The target is a bacterial NIPSNAP domain-containing protein, or possibly one domain of it: MFYRKKTYQVKSEFVSTFNKHFNQNLLPTQIKHGSRLVGRWMTNDQDGLVEIFAIWEYDSYGSYVQIEEEVRGDRAHVKRVKDWYDRHGGRDYVISKQLVSVNDEEIYSTVER

The starting binder is an antibody Fv, with heavy and light variable domains: VH: QVQLKESGPGLVAPSQSLSITCTVSGFSLTERSVNWVRQPPGKGLEWLGMIKRDDSISYNSALKSRLSISKDNSKSQVFLKMNSLHTDDTARYYCARIFGRALDYWGQGTTLTVSS VL: DIQMTQSPASLSASVGETVTITCRASGNIKNTVAWYQQKQGKSPQLLVYYASNLADGVPSRFSGSGSGTQYSLKINSLQPEDFGSYYCQHSSPSPSTFGGGTKLEIK

Structure prediction before any mutation:
């Protein structure tokens, strides 16, 4: 098993918009290509920022790499994401002003099955 | 529109107590945390403490036995109290608002002089 | 408690030069670094938060970087208004601390 934890620090006013984007545009394509979402959570507002994080599960690192290649090659998905950025000020604006911090790390299970 | 303003006694004798008030506008103390910071003349910034929107408080470890921070949400005021003043407590005292673990708006500061 | 070691303590540079100021933390602070500019007789102003995010209205010639225990503020093409003092701060874990400051003077 290969696990990833993706963590965002998001401006409070953008949280609803970002979560809608995840649920409508990002998650369906990830599932289509074989990613498994363990869960996605957010904190309360912490002085203008909200922490949002997700845990993903894959059979192996190789499976993860292959799925990411398939997602990047999904042209309907790529267009949908580009169109979403364009409606929200453009990719550079969203990345620099709304999604304050992004971290992606490998994590390990401590639980026996 | 966000503003913070400190007011204090200016001059205080050693061994006495300090009370400084930070009056805020343009935001609610129920939504944002406020820090206290001081700067001795010609020296750097020293963090004193923080009161969070949920009323929890942290203090500078070296000063916590002498510090007390409180607030009144309805009056938009944050209070800093310090006991047993020394001449080393002479400084400009600031309050500042937190955004994303940083201090995005600062007051102009108020000078405290501790002298006989 | 975390200690922030800021260097250099003072720096002389000419308009148009590029300078770098560094802060080293005594433990991992998970990018909770902010940088402030303070001009003589004025309150500090936020430049950078979360290690690399420019505060609103800050010129793009300022940039922050770093991770773990090592962080930097870079000022490209210095302008006359950039001279003053600079401070780093960490905010996690509590208590928060400031670096000792860097006085940036015109050569």
């Amino acid at each position: 098993m290969f696990y990833r934890k993706k963590t965002y620090q998001v401006k409070s006013e953008f949280v609803s918009t970002f979560n809608k984007h995840f649920n409508q545009n990002l998650l369906p394509t990830q599932i289509k290509h074989g990613s498994r979402l363990v869960g996605r959570w957010m904190t309360n507002d912490q002085d203008g920022l909200v922490e949002i994080f997700a845990i993903w599960e894959y059979d192996s690192y190789g499976s993860y790499v292959q799925i990411e290649e398939e997602v990047r090659g999904d042209r309907a998905h790529v267009k949908r994401v580009k169109d979403w950025y364009d409606r929200h000020g453009g990719r550079d604006y969203v990345i620099s002003k709304q999604l304050v911090s992004v971290n992606d790390e490998e994590i390990y299970s401590t639980v026996e099955r | 529109q966000v503003q913070l303003k400190e007011s204090g006694p200016g001059l205080v004798a050693p061994s006495q107590s300090l009370s400084i008030t930070c009056t805020v506008s343009g935001f609610s103390l129920t939504e944002r945390s406020v820090n206290w910071v001081r700067q001795p003349p010609g020296k750097g910034l020293e963090w004193l403490g923080m009161i969070k929107r949920d009323d929890s408080i942290s203090y500078n470890s070296a000063l916590k036995s002498r510090l007390s921070i409180s607030k009144d949400n309805s009056k938009s005021q944050v209070f800093l109290k310090m006991n047993s003043l020394h001449t080393d407590d002479t400084a400009r005292y600031y309050c500042a608002r937190i955004f994303g673990r940083a201090l995005d708006y600062w007051g102009q500061g108020t000078t405290l002089t501790v002298s006989s | 408690d975390i200690q922030m070691t800021q260097s250099p303590a003072s720096l002389s540079a000419s308009v148009g030069e590029t300078v770098t100021i560094t802060c080293r933390a005594s433990g991992n602070i998970k990018n909770t670094v902010a940088w402030y500019q303070q001009k003589q007789g004025k309150s500090p102003q936020l430049l950078v938060y979360y290690a690399s995010n420019l505060a609103d209205g800050v010129p793009s010639r300022f940039s922050g970087s770093g991770s773990g225990t090592q962080y930097s503020l870079k000022i490209n093409s210095l302008q006359p208004e950039d001279f003053g003092s600079y401070y780093c701060q960490h905010s996690s874990p509590s208590p928060s601390t400031f670096g000792g400051g860097t006085k940036l003077e015109i050569k």

Numbering runs sequentially along each chain, without an antibody numbering scheme. All structures and binding effects here are computed, not measured, and may be mistaken.

The target site includes a loop carrying Asp47 and Gly48, strand residues Gln9, Lys11, Leu49, Val100 and Ser101, and helical Glu13, Ser96 and Lys97. Initially, heavy-chain CDR-H1 and CDR-H3 gather around Asp47, while light-chain CDR-L2 and framework Tyr49 meet Val100.

Q: In CDR-H3, heavy-chain Ile98 rests against target Asp47, and Phe99 against Lys11, Gly48 and Leu49. If we change isoleucine 98 to valine and phenylalanine 99 to arginine, is binding predicted to drop?

A: Yes, sharply, and no reliable pose emerges. Losing the ring's packing and placing a positive charge near Lys11 may hurt, but the replacements' effects cannot be separated.

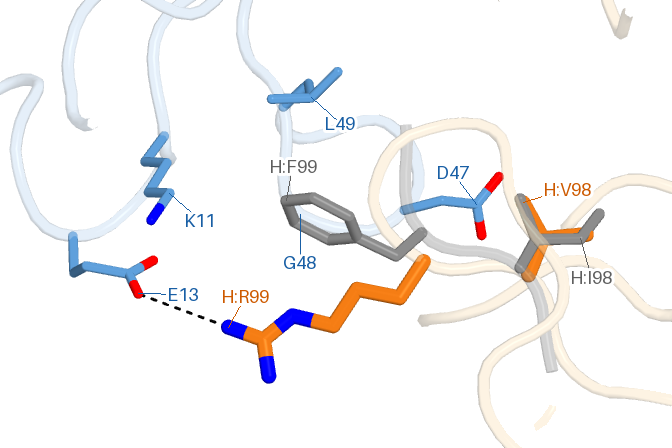
Heavy-chain phenylalanine 99 to arginine and isoleucine 98 to valine near target Lys11, Asp47 and Leu49, with old side chains gray, new ones orange and target residues blue. Each close-up shows one of several predicted models, with close polar atoms joined by dashes; only those that persist from model to model count as bonds in the text.

Q: Light-chain Asn53 touches target Val100 and hydrogen-bonds to its backbone. Would asparagine 53 to tryptophan, with heavy-chain phenylalanine 99 to leucine at the Lys11, Gly48 and Leu49 patch, leave this antibody worse at holding the target, or better?

A: Much worse, by prediction, with the binder's placement uncertain. Tryptophan may not reproduce the hydrogen bond, and leucine may cover the patch less fully.

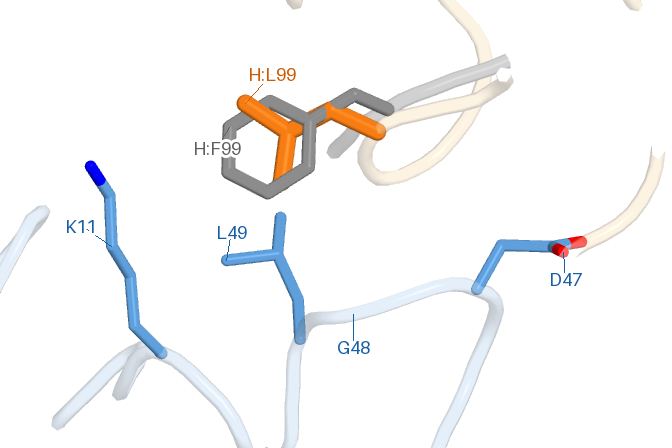
Heavy-chain phenylalanine 99 to leucine, with target Lys11, Asp47, Gly48 and Leu49.

Q: Heavy-chain Ile98 lies against target Asp47, while light-chain Leu54 grazes Lys97. Is isoleucine 98 to arginine, with leucine 54 to isoleucine, an upgrade?

A: No, it is a predicted downgrade, without a dependable pose. Arginine could complement Asp47's charge, but may be too long for this space.

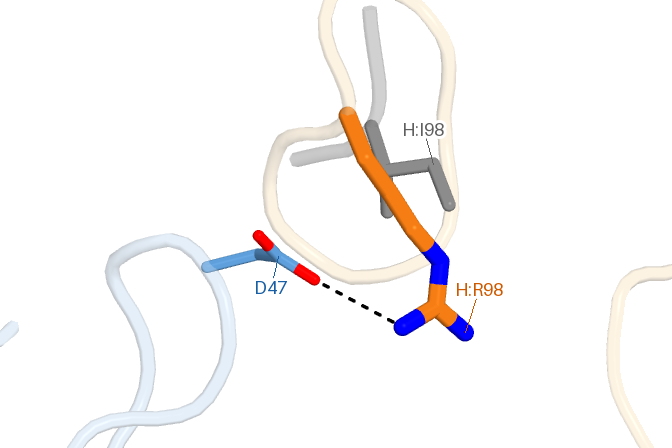
Heavy-chain isoleucine 98 to arginine beside target Asp47.

Q: Heavy-chain Gly100 in CDR-H3 makes a backbone-to-backbone hydrogen bond with target Asp47. How does the glycine 100 to leucine variant compare with the best design so far?

A: It is predicted to bind more tightly and is carried forward. Leucine keeps the bond and packs against Lys11, Gly48 and Leu49, probably filling space that glycine left empty. This appears to outweigh heavy-chain Phe99 leaving Lys11 and light-chain Asn53 losing its packing on Val100.

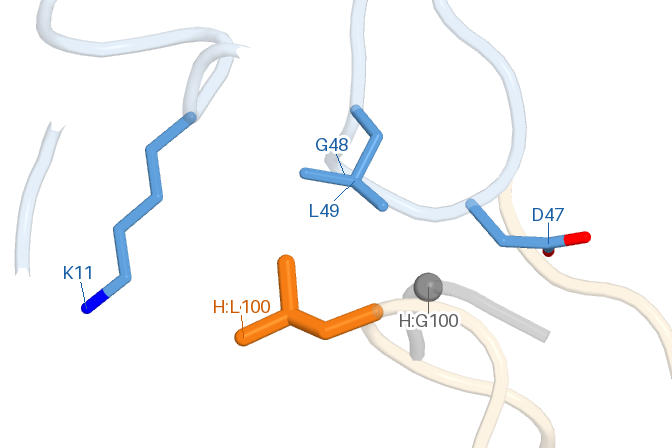
Heavy-chain glycine 100 to leucine, with target Lys11, Asp47, Gly48 and Leu49.

Q: Heavy-chain Ser33 in CDR-H1 hydrogen-bonds to target Asp47, and light-chain Asn53 to Val100's backbone. Does serine 33 to histidine, with asparagine 53 to phenylalanine, raise, lower or preserve binding?

A: It greatly lowers predicted binding and leaves the pose unresolved. Histidine may crowd Asp47, and phenylalanine's side chain cannot hydrogen-bond.

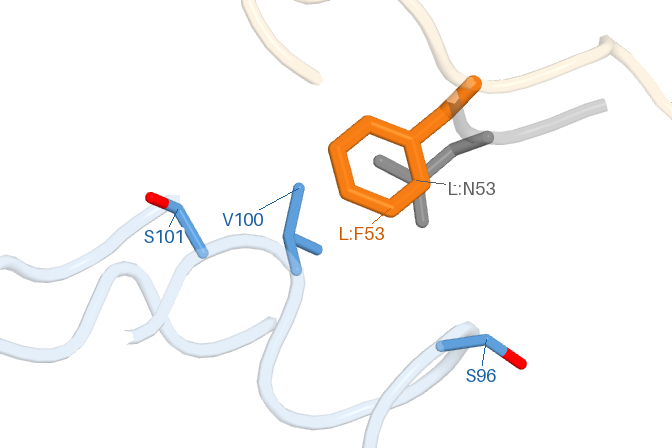
Light-chain asparagine 53 to phenylalanine, with target Ser96, Val100 and Ser101.

Q: Heavy-chain Glu31 brushes target Asp47, and Leu100 covers Lys11, Gly48 and Leu49. Assuming we change glutamate 31 to histidine and leucine 100 to asparagine, should binding fall?

A: Yes, a steep fall is predicted, with no trustworthy pose. Polar asparagine probably suits this largely nonpolar contact poorly, though histidine may contribute.

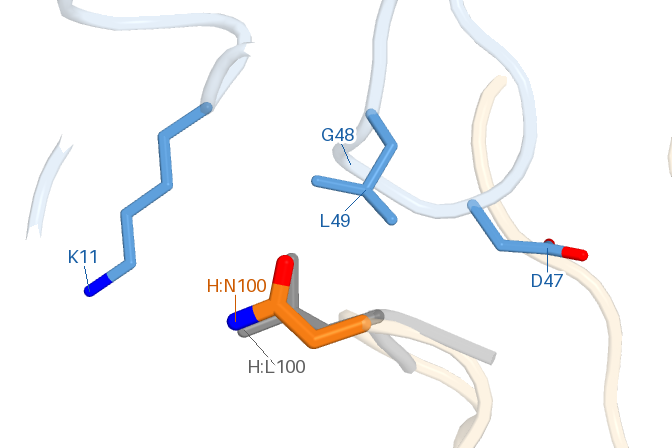
Heavy-chain leucine 100 to asparagine, with target Lys11, Asp47, Gly48 and Leu49.

Q: Light-chain Tyr50 in CDR-L2 now spans target Gln9, Leu49, Val100 and Ser101, while heavy-chain Ser33 bonds to Asp47. Would tyrosine 50 to glutamine, with serine 33 to lysine, help or hurt?

A: It hurts predicted binding badly, and the complex cannot be modelled with confidence. Glutamine lacks the broad ring, and lysine, despite its favorable charge, may not fit where serine does.

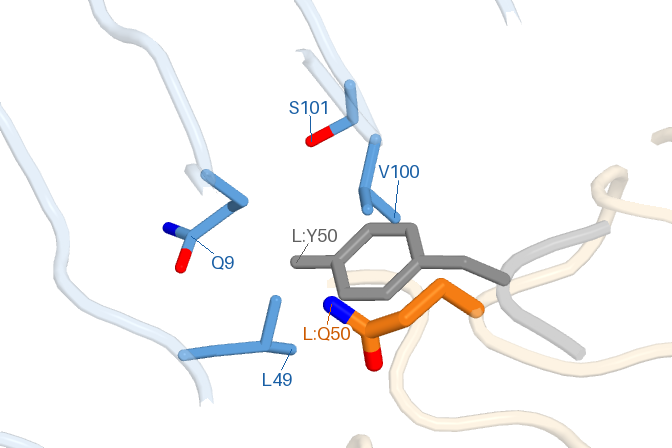
Light-chain tyrosine 50 to glutamine, with target Gln9, Leu49, Val100 and Ser101.

Q: Near light-chain Tyr50 and its patch around target Val100, Leu54 now hydrogen-bonds to Lys97 through its backbone. Is tyrosine 50 to leucine, with leucine 54 to tyrosine, an improvement?

A: No, it is a large predicted downgrade. Leu50 reaches only Val100, and Tyr54 merely skims Lys97. Heavy-chain Arg101 gains contact with target Leu49, apparently too little to offset the lost packing and bond.

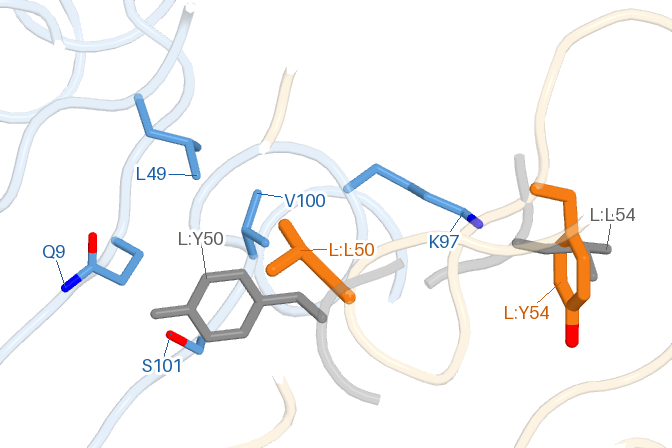
Light-chain tyrosine 50 to leucine and leucine 54 to tyrosine, with target Gln9, Leu49, Lys97 and Val100.

Q: Heavy-chain Arg53 in CDR-H2 hydrogen-bonds to target Asp45's backbone, and Ile98 contacts Asp47. How does a variant with arginine 53 to threonine and isoleucine 98 to valine bind?

A: More tightly than the best design so far, as modelled, so both replacements stay. Val98 still packs against Asp47, while Thr53 gives up the bond and only brushes Asp47. The contacts do not explain the gain.

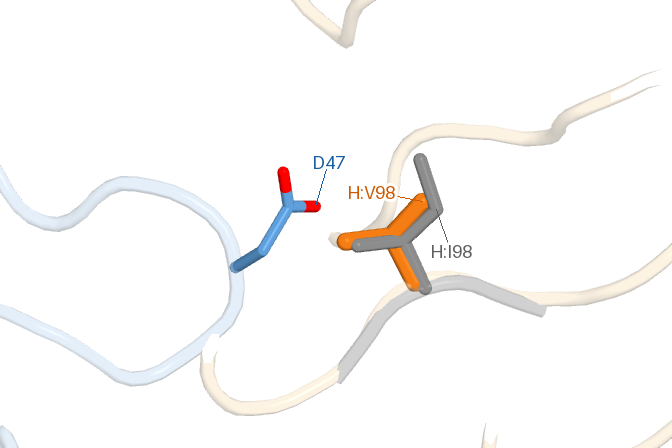
Heavy-chain isoleucine 98 to valine beside target Asp47.

Q: Heavy-chain Leu100 sits against target Lys11, Gly48 and Leu49 and bonds to Asp47's backbone. Does leucine 100 to phenylalanine strengthen, weaken or preserve binding?

A: It weakens predicted binding. Those contacts all remain, and heavy-chain Phe99 gains one with Asp47, so they offer no explanation. The rigid ring may simply fit less well.

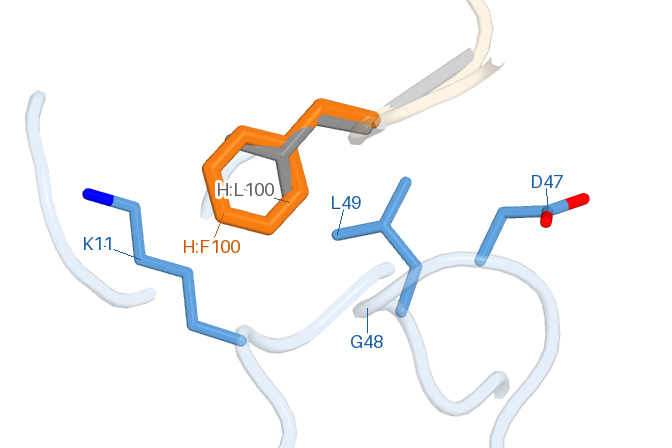
Heavy-chain leucine 100 to phenylalanine, with target Lys11, Asp47, Gly48 and Leu49.

Q: Heavy-chain Val98 packs against target Asp47, and light-chain Leu54's backbone bonds to Lys97. With valine 98 to glycine and leucine 54 to phenylalanine, is binding expected to drop?

A: Yes, it is predicted to drop. Both new residues make only glancing contact, although heavy-chain Phe99 now meets Asp47. Glycine probably leaves a gap, and the ring at 54 may shift the backbone away from Lys97.

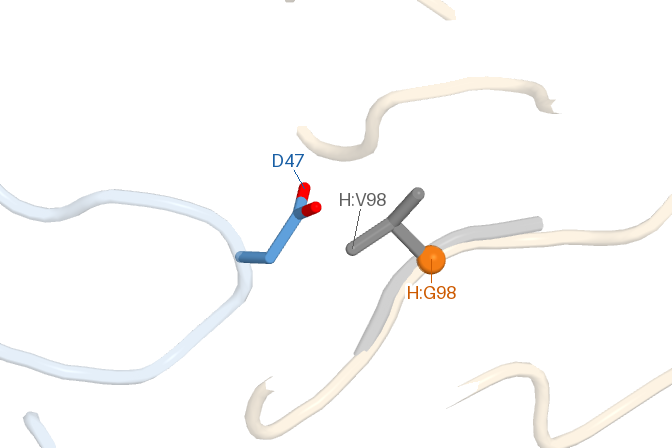
Heavy-chain valine 98 to glycine beside target Asp47.

Q: Heavy-chain Phe99 rests on target Gly48, while light-chain Ser52 in CDR-L2 has no lasting contact. Hypothetically, would phenylalanine 99 to tyrosine, with serine 52 to lysine, give a worse binder or a better one?

A: A better one, by prediction, and both replacements are kept. Tyr99 stays on Gly48, and Lys52 just reaches Val100. These contacts change too little to explain the gain or credit either replacement.

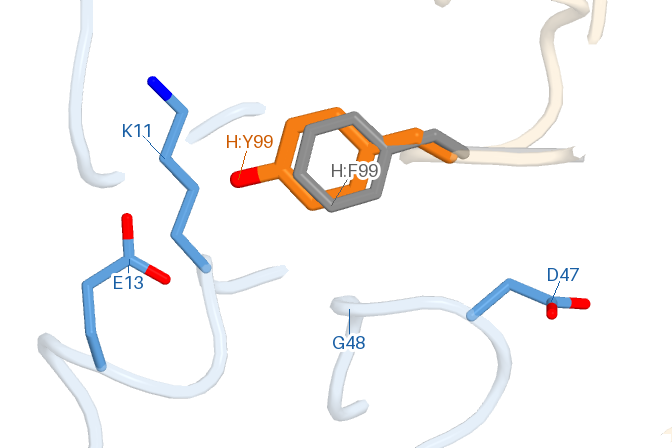
Heavy-chain phenylalanine 99 to tyrosine, with target Lys11, Glu13, Asp47 and Gly48.

Q: Heavy-chain Val98 touches target Asp47, while light-chain Ser92 in CDR-L3 has no steady partner. Is valine 98 to threonine, with serine 92 to tyrosine, an upgrade?

A: No, it is a predicted sidegrade and is not kept. Threonine preserves the packing, probably because it is shaped like valine, and Tyr92 finds no steady partner either.

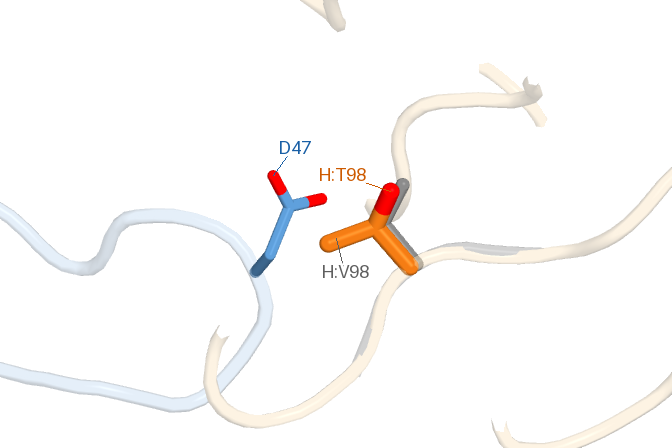
Heavy-chain valine 98 to threonine beside target Asp47.

Q: Light-chain Tyr50 covers target Gln9, Leu49, Val100 and Ser101, and Asn53 bonds to Val100's backbone. How does the variant with tyrosine 50 to threonine and asparagine 53 to isoleucine compare?

A: It is predicted to bind far more weakly. Thr50 retains only Val100, which light-chain Tyr49 no longer packs against. Ile53 meets Ser96, Lys97 and Val100, and heavy-chain Arg101 meets Leu49, but this new packing seems a poor substitute for the ring and hydrogen bond.

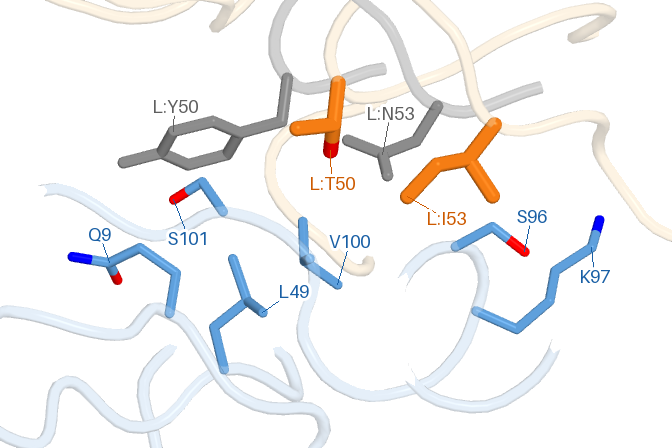
Light-chain tyrosine 50 to threonine and asparagine 53 to isoleucine, with target Gln9, Leu49, Ser96, Lys97 and Val100.

Q: Heavy-chain Glu31 grazes target Asp47, and Tyr99 lies on Gly48. Does glutamate 31 to lysine, with tyrosine 99 to arginine, raise, lower or preserve binding?

A: It roughly preserves predicted binding and is not adopted. Lys31 remains peripheral, while Arg99 trades the Gly48 contact for a salt bridge with Glu13. Arginine may be tolerated here, unlike in the first variant, because heavy-chain Leu100 now covers the patch.

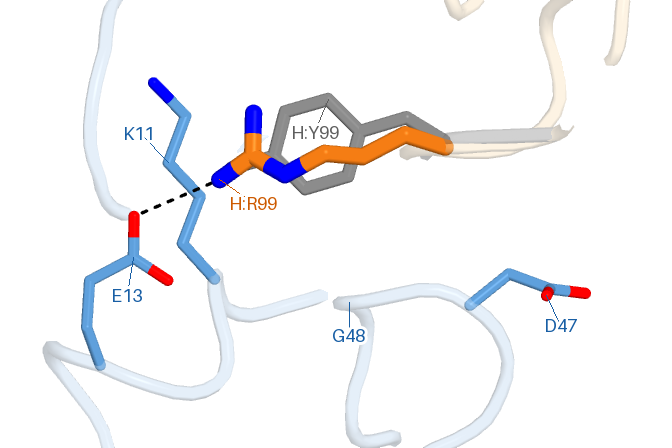
Heavy-chain tyrosine 99 to arginine, with target Lys11, Glu13, Asp47 and Gly48.

Q: Heavy-chain Tyr99 contacts target Gly48, while light-chain Asp56, initially salt-bridged to Lys97, now only brushes it. If we change tyrosine 99 to phenylalanine and aspartate 56 to isoleucine, is binding predicted to drop?

A: Yes, it is predicted to weaken. Phe99 keeps Gly48, but Ile56 has no steady contact and light-chain Leu54 loses its bond to Lys97. Asp56's charge may help position that lysine, though losing tyrosine's hydroxyl could also matter.

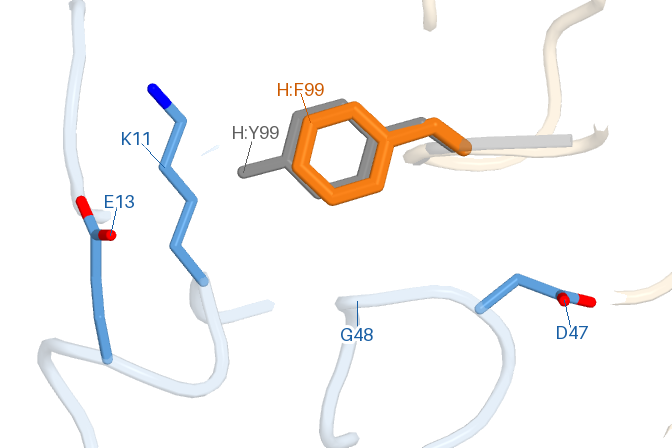
Heavy-chain tyrosine 99 to phenylalanine, with target Lys11, Glu13, Asp47 and Gly48.

The best design overall carries heavy-chain Thr53, Val98, Tyr99 and Leu100 and light-chain Lys52. It is predicted to bind far better than the start, with a confidently modelled interface.

Its sequence is: VH: QVQLKESGPGLVAPSQSLSITCTVSGFSLTERSVNWVRQPPGKGLEWLGMIKTDDSISYNSALKSRLSISKDNSKSQVFLKMNSLHTDDTARYYCARVYLRALDYWGQGTTLTVSS VL: DIQMTQSPASLSASVGETVTITCRASGNIKNTVAWYQQKQGKSPQLLVYYAKNLADGVPSRFSGSGSGTQYSLKINSLQPEDFGSYYCQHSSPSPSTFGGGTKLEIK

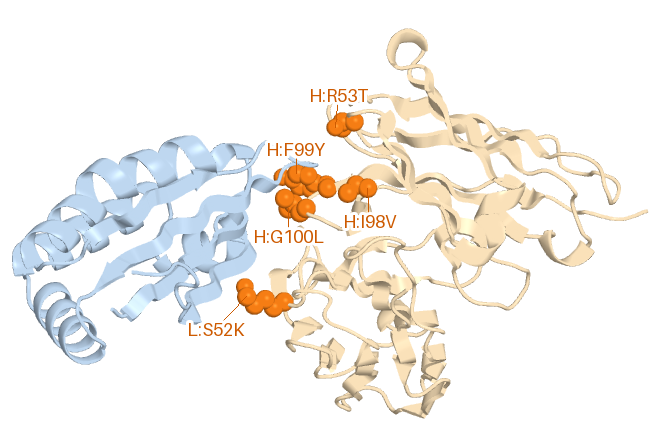
The final complex, with the target pale blue, the binder pale orange and side chains that differ from the start as orange spheres.

Around target Asp47, the predictions favor heavy-chain Arg32 for packing, a small hydrogen-bonding serine at 33, and a compact branched residue such as valine or threonine at 98. The clearest preference is leucine at heavy-chain 100, covering Lys11, Gly48 and Leu49 while its backbone bonds to Asp47. With that in place, position 99 accepts tyrosine against Gly48 or arginine reaching Glu13.

Around target Val100, they favor light-chain Tyr49 and the broad ring of Tyr50, Asn53 for its bond to the target backbone, and Leu54, perhaps aided by Asp56, for Lys97.

They disfavor phenylalanine at heavy-chain 100. With less certainty, since these replacements came in pairs, they also disfavor asparagine there, bulky residues at heavy-chain 33, glycine or arginine at heavy-chain 98, losing the ring at light-chain 50, and aromatic or branched substitutes at light-chain 53 and 54.